User: The target is a stress responsive A/B barrel domain protein from Pseudomonadota.

Target sequence: MIEHCVFIRFQDDVVPEKCLQLVQAFEDLQGQMDGLVSISAGHNTPFEAKSHGFEYGFIARFTSNKALLAYQADPRHQVLGAALVAHAQGGLDGIFVFDLAHS

Starting minibinder: MSYKEQALEKLEELREIAKGMSRAFSSTVYSEAYNLEQVLAEENREDAQEMAENQIIYFSGTAPILTGPQKKIFEGFLEAAKLAQKHLN

Folding the sequences together gives this model.
């Protein structure tokens, strides 16, 4: 099982409603791909103020590496990912990826 | 040197370059290198071939939307993915 965690530091001029829309759009992939268990999108609840500007994101859950790689190659994902890069601060500098493998 | 060894050598090169870049981007580079290593470690040949094809598609689509050093690193990942595919052919 893999938790694909993606958090974004958006450009300063991207308003909160747009930031949320951009990450929530990934939820439309749910139920569309073999081995994609779930996608949940949202925002940081800043109780500890340790997000370093990465205030929005999603967690996509996969059964295998094969499923994760198929997801990355899917043209629907590529459109959504391009939109993230376009609005992130410094391109991929503003996109934090953490892939957690667990049983 | 074999295509597998060439791919692995390229991934080490990319990880070394990433050490001097932002934490978020270097984390991405480590994850992408790990993903390609999983392709090379996959024991089911048909699955490994599908995974390599998907990696080529992913990096081919992503590198053009990047600029500067980030683009150059993702072009390097595309090269590594093609080497992995050659190893599996």
């Amino acid at each position: 099982m893999i938790e694909h965690c993606v958090f974004i530091r958006f450009q300063d001029d991207v308003v909160p409603e747009k930031c949320l829309q951009l990450v929530q759009a990934f939820e439309d992939l749910q139920g569309q791909m073999d081995g994609l268990v779930s996608i949940s999108a949202g925002h940081n609840t800043p109780f500890e103020a340790k997000s370093h500007g990465f205030e929005y994101g999603f967690i996509a859950r996969f059964t295998s590496n094969k499923a994760l790689l198929a997801y990355q190659a899917d043209p629907r994902h590529q459109v959504l990912g391009a939109a993230l890069v376009a609005h992130a601060q410094g391109g991929l500098d503003g996109i934090f990826v953490f892939d957690l493998a667990h049983s | 040197m074999s295509y597998k060894e060439q791919a692995l050598e390229k991934l080490e090169e990319l990880r070394e370059i990433a050490k001097g870049m932002s934490r978020a981007f270097s984390s991405t580079v480590y994850s992408e290198a790990y993903n390609l290593e999983q392709v090379l470690a996959e024991e089911n040949r048909e699955d490994a071939q599908e995974m390599a094809e998907n990696q080529i598609i992913y990096f081919s689509g992503t590198a053009p939307i990047l600029t500067g050093p980030q683009k150059k690193i993702f072009e390097g990942f595309l090269e590594a993915a093609k080497l992995a595919q050659k190893h599996l052919n």

Advisor: Every structure and outcome here is a computed prediction, not a laboratory measurement.

User: Does E32->Y in the binder weaken the interaction?

Advisor: Yes, the predicted interaction weakens greatly. Both side chains only graze target Q72, so local contacts explain little. Elsewhere, the backbone of binder I57 loses its hydrogen bond to target Q78, which may contribute.

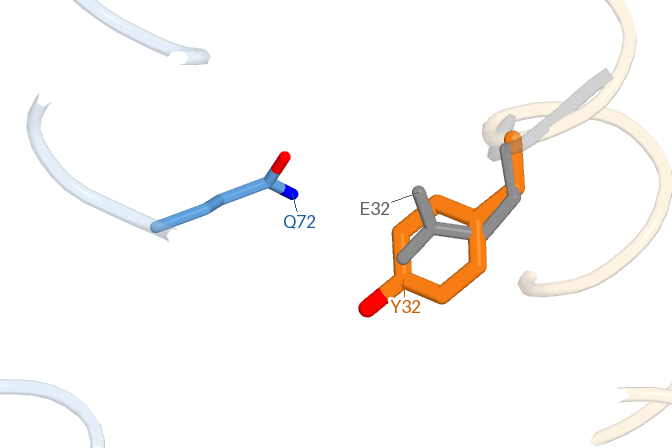
E32->Y beside target Q72, with the old side chain gray, the new one orange and target residues blue. Throughout, dashed lines are the polar contacts of just the one model drawn; the text goes by what most predictions agree on, which may be fewer bonds.

User: Is binding better after Q70->E, or not?

Advisor: It is predicted to be worse. The glutamine rests against target L92 and hydrogen-bonds to D93 and the backbones of G90 and L92. Glutamate gives up those contacts, probably because it lacks the amide's hydrogen bond donor and brings negative charge near D93.

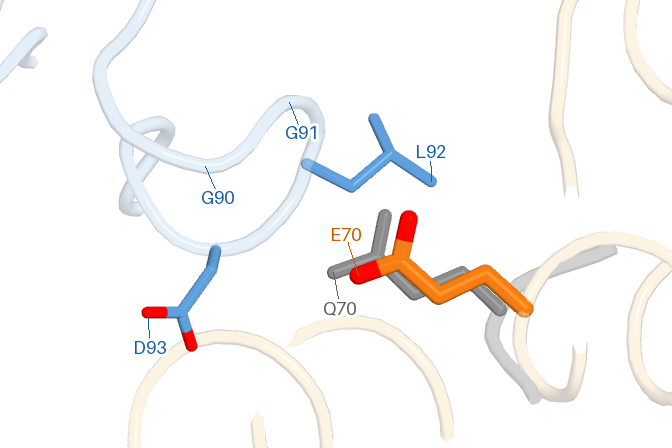
Q70->E with target G90, G91, L92 and D93.

User: Any binding benefit from D47->W?

Advisor: None, it is a large predicted liability. Binder D47 forms a salt bridge with target K66, which tryptophan cannot replace. That is a plausible cause, though the mutant cannot be placed reliably on the target.

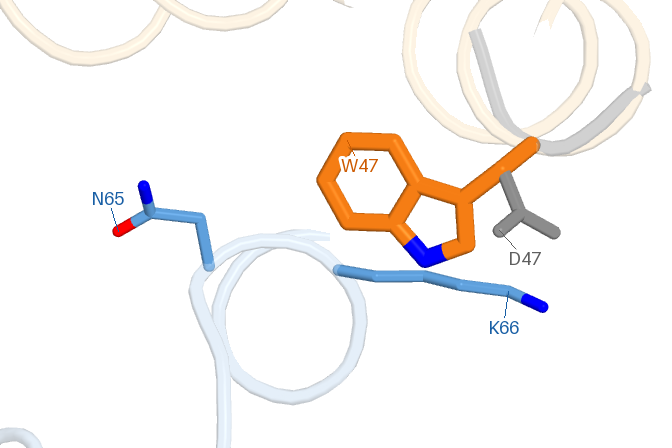
D47->W overlaid on the earlier pose, near target N65 and K66.

User: Does N54->D improve recognition of the target?

Advisor: Yes, predicted recognition improves, and this mutant becomes the baseline. Both residues lie against target A70 and A73, so the contacts do not explain the gain. The added negative charge may suit a target helix that carries K66.

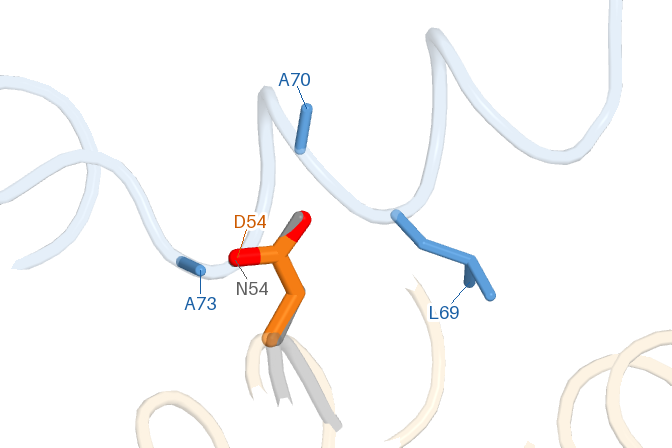
N54->D with target L69, A70 and A73.

User: Characterise the effect of E50->K on binding.

Advisor: Neutral: predicted binding is about the same, and E50 stays. Its salt bridge to target K66 disappears and the lysine hardly reaches that residue, suggesting that this bridge is dispensable.

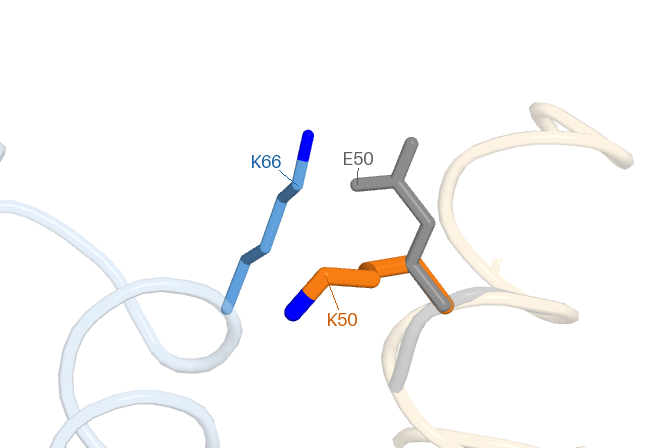
E50->K beside target K66.

User: Does S27->A weaken or strengthen the binder's grip?

Advisor: Neither, the modelled grip is essentially unchanged, so S27 remains. Serine leans on target F96 while alanine only brushes it, so that contact appears to contribute little.

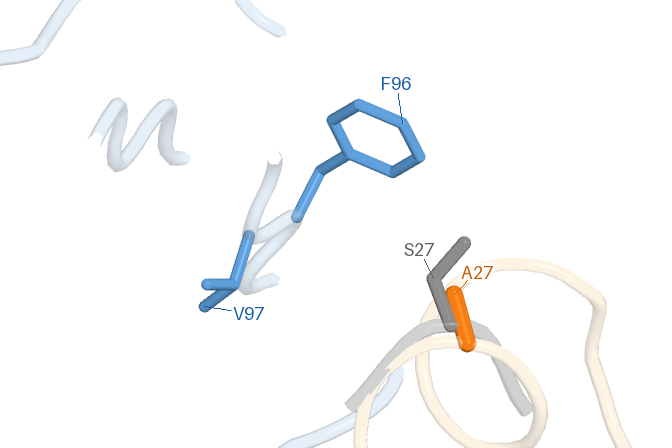
S27->A with target F96 and V97.

User: Does N35->Y weaken the interaction?

Advisor: No, the predicted interaction tightens, and Y35 joins D54 in the baseline. From the binder's second helix, asparagine meets only target L69. Tyrosine also reaches target N65 and D99, hydrogen-bonding to the latter. Its broad ring and polar tip seem to outweigh a lost hydrogen bond between binder Q55 and target Q72.

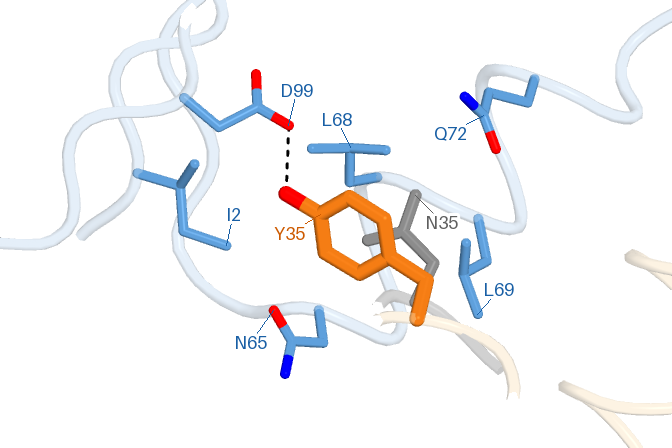
N35->Y with target N65, L68, L69 and D99.

User: Is binding better after Y35->F + Q55->R + G61->L?

Advisor: No, it is predicted to be far worse, with no dependable placement of the binder. Phenylalanine lacks the hydroxyl for bonding to target D99, arginine adds charge by target L69, and leucine adds bulk near target Q78. Their effects cannot be separated.

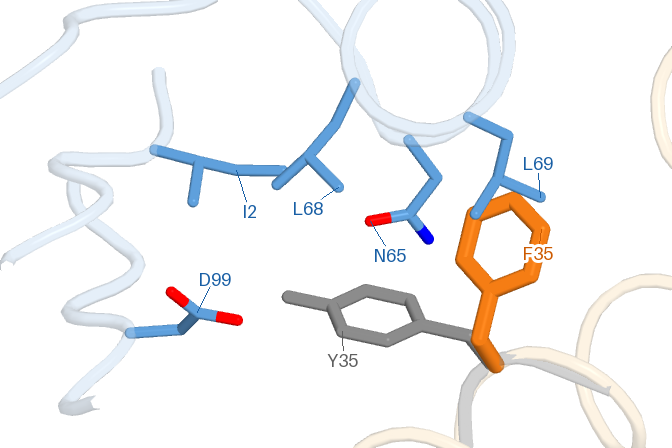
Y35->F overlaid on the earlier pose, near target N65, L69 and D99.

User: Any benefit from A24->Q + D54->T + G61->N?

Advisor: None, predicted binding suffers badly and the new contacts are uncertain. In the baseline, binder A24 sits against target D93 and F96, binder D54 meets target A70 and A73, and binder G61 skims target Q78. This mutant alone cannot show which change matters.

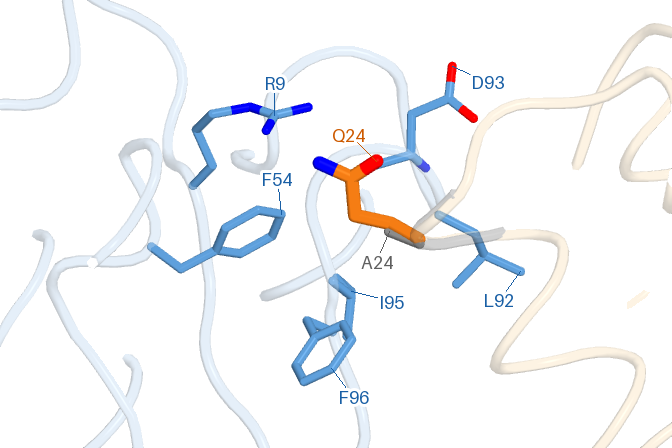
A24->Q overlaid on the earlier pose, near target F54, D93 and F96.

User: Does G61->N alone improve recognition?

Advisor: No, predicted recognition is essentially unaffected, and G61 stays. Asparagine makes fuller contact with target Q78 to no evident advantage. The preceding loss therefore probably comes from A24->Q, D54->T or the mutations acting together.

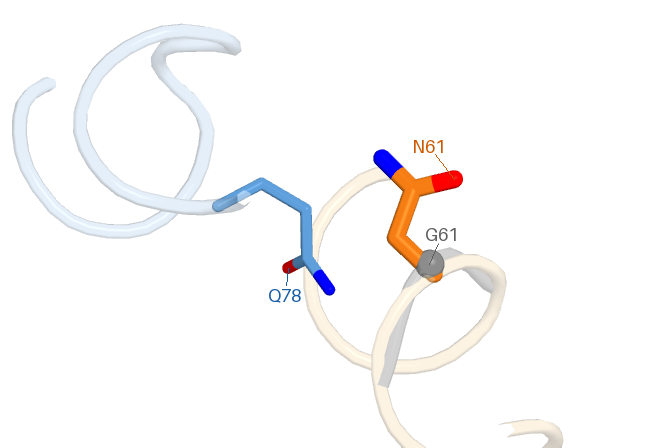
G61->N beside target Q78.

User: How would you characterise D54->G?

Advisor: Strongly unfavourable for predicted binding. Aspartate covers target A70 and A73, whereas glycine scarcely reaches A73. Removing the side chain probably costs packing and may loosen the binder's third helix. A new hydrogen bond from binder E32 to target Q72 does not compensate.

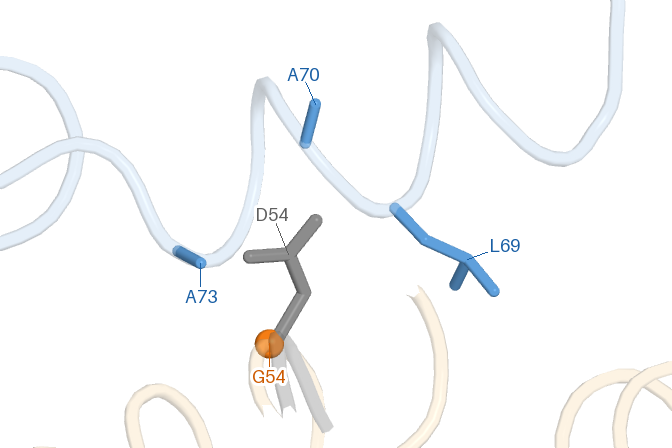
D54->G with target L69, A70 and A73.

User: Does F74->V weaken or strengthen the grip?

Advisor: It weakens the modelled grip. The phenylalanine, on the binder's fourth helix, presses against target L92, and valine seems too short to maintain that hydrophobic contact. Binder S22 and A24 also lose their packing against target D93.

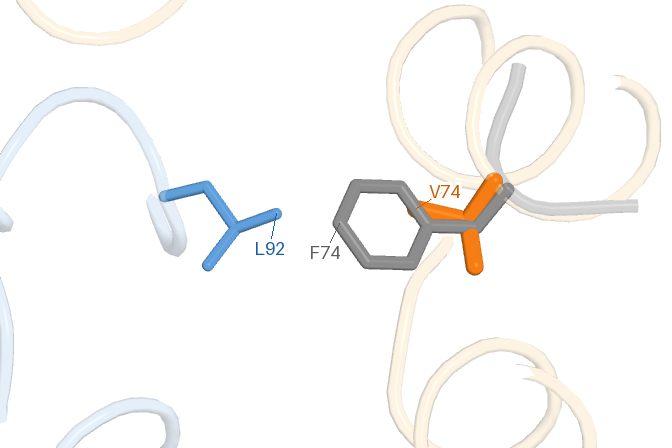
F74->V beside target L92.

User: Does S22->N + S31->N + F77->L weaken the interaction?

Advisor: No, the predicted interaction tightens, and all three enter the baseline. Binder N22, in a loop, keeps contact with target D93 but loses serine's hydrogen bond. Binder S31 only grazes target D99, whereas N31 hydrogen-bonds to the backbone of target V97. Neither residue at position 77 contacts the target consistently.

Elsewhere, binder E32 gains a hydrogen bond to target Q72, and binder M51 and D54 gain contacts with target N65 and L69, respectively. The N31 bond could help, but no mutation is tested alone.

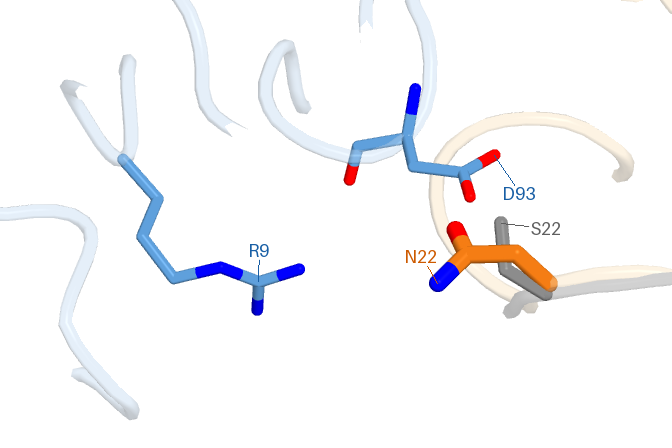
S22->N with target R9 and D93.

User: Is binding better after Q70->M, or not?

Advisor: It is predicted to be much worse. Methionine still lies against target L92, but the hydrogen bonds to target G90, L92 and D93 vanish, and the binder shifts and sheds other contacts. Together with Q70->E, this suggests that the site needs the amide, and that similar length is not enough.

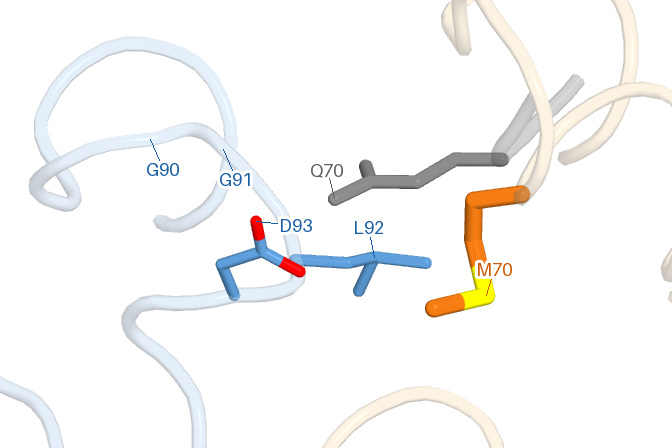
Q70->M with target G90, G91, L92 and D93.

User: Any benefit from G61->N on this baseline?

Advisor: No predicted benefit or harm, so glycine stays. Asparagine again settles against target Q78, while the backbone of binder I57 loses its hydrogen bond to that residue. The two changes may offset each other.

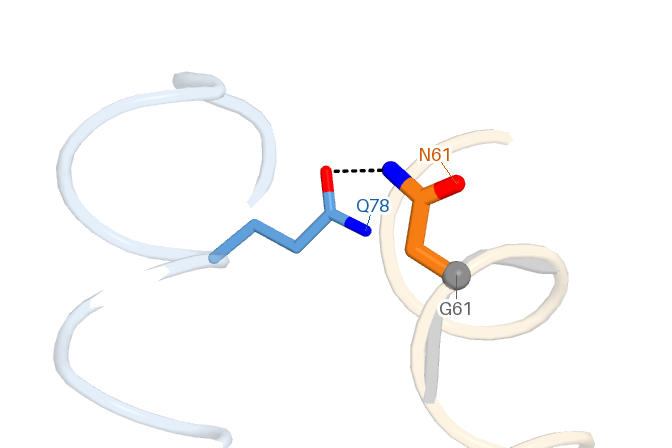
G61->N beside target Q78.

User: Does D47->Y + E50->L + Y58->N improve recognition?

Advisor: No, predicted recognition worsens sharply, and the binding arrangement is uncertain. The mutant removes both acids that pair with target K66, plus the ring lying against target Q72. The loss echoes D47->W, but cannot be assigned to one mutation.

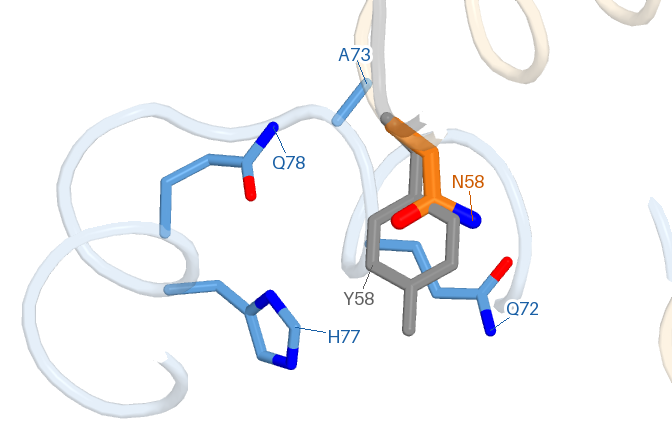
Y58->N overlaid on the earlier pose, near target Q72, A73, H77 and Q78.

User: Characterise the effect of A24->R + D54->Y + Y58->L.

Advisor: Very unfavourable for predicted binding. Binder R24 keeps contact with target F96, adds F54 and hydrogen-bonds to the D93 backbone, but sits close to positively charged target R9. Binder Y54 still meets target L69, A70 and A73, and binder L58 still meets target Q72, while binder E32, D47 and M51 lose contacts. Charge repulsion, the missing aspartate and the missing ring at position 58 are all possible causes.

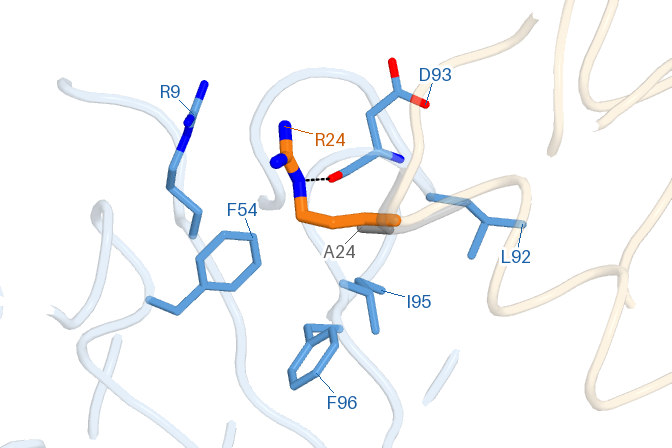
A24->R with target R9, F54, D93 and F96.

User: Which design is best overall?

Advisor: The one carrying S22->N + S31->N + N35->Y + N54->D + F77->L. It is predicted to bind far better than the start, with a confidently modelled interface.

Its sequence: MSYKEQALEKLEELREIAKGMNRAFSSTVYNEAYYLEQVLAEENREDAQEMAEDQIIYFSGTAPILTGPQKKIFEGLLEAAKLAQKHLN

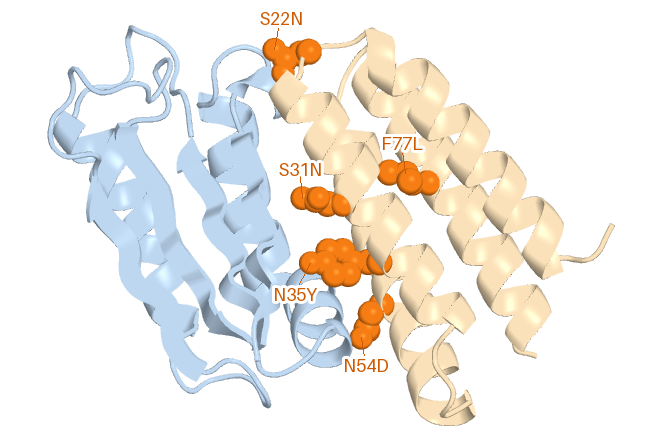
The final complex, with the target pale blue, the binder pale orange and side chains that differ from the start as orange spheres.

User: What does this target want from a binder?

Advisor: Along the target helix from N65 to A73, the predictions favour an acid at binder position 47 to pair with target K66, aspartate at 54 against the target's alanines, and tyrosine at 35 to cover target L69 and bond to D99. At the target's G90 to D93 stretch, they favour glutamine at binder position 70 for hydrogen bonding and a large hydrophobic side chain such as phenylalanine at 74. Binder N31 and a small residue at 24 have support only from combined mutations, while positions 27, 50 and 61 tolerate the single changes tried.

The predictions argue against tyrosine at binder position 32, a bulky aromatic at 47, glycine at 54, losing the amide at 70, shrinking 74 and, more tentatively, placing positive charge beside target R9.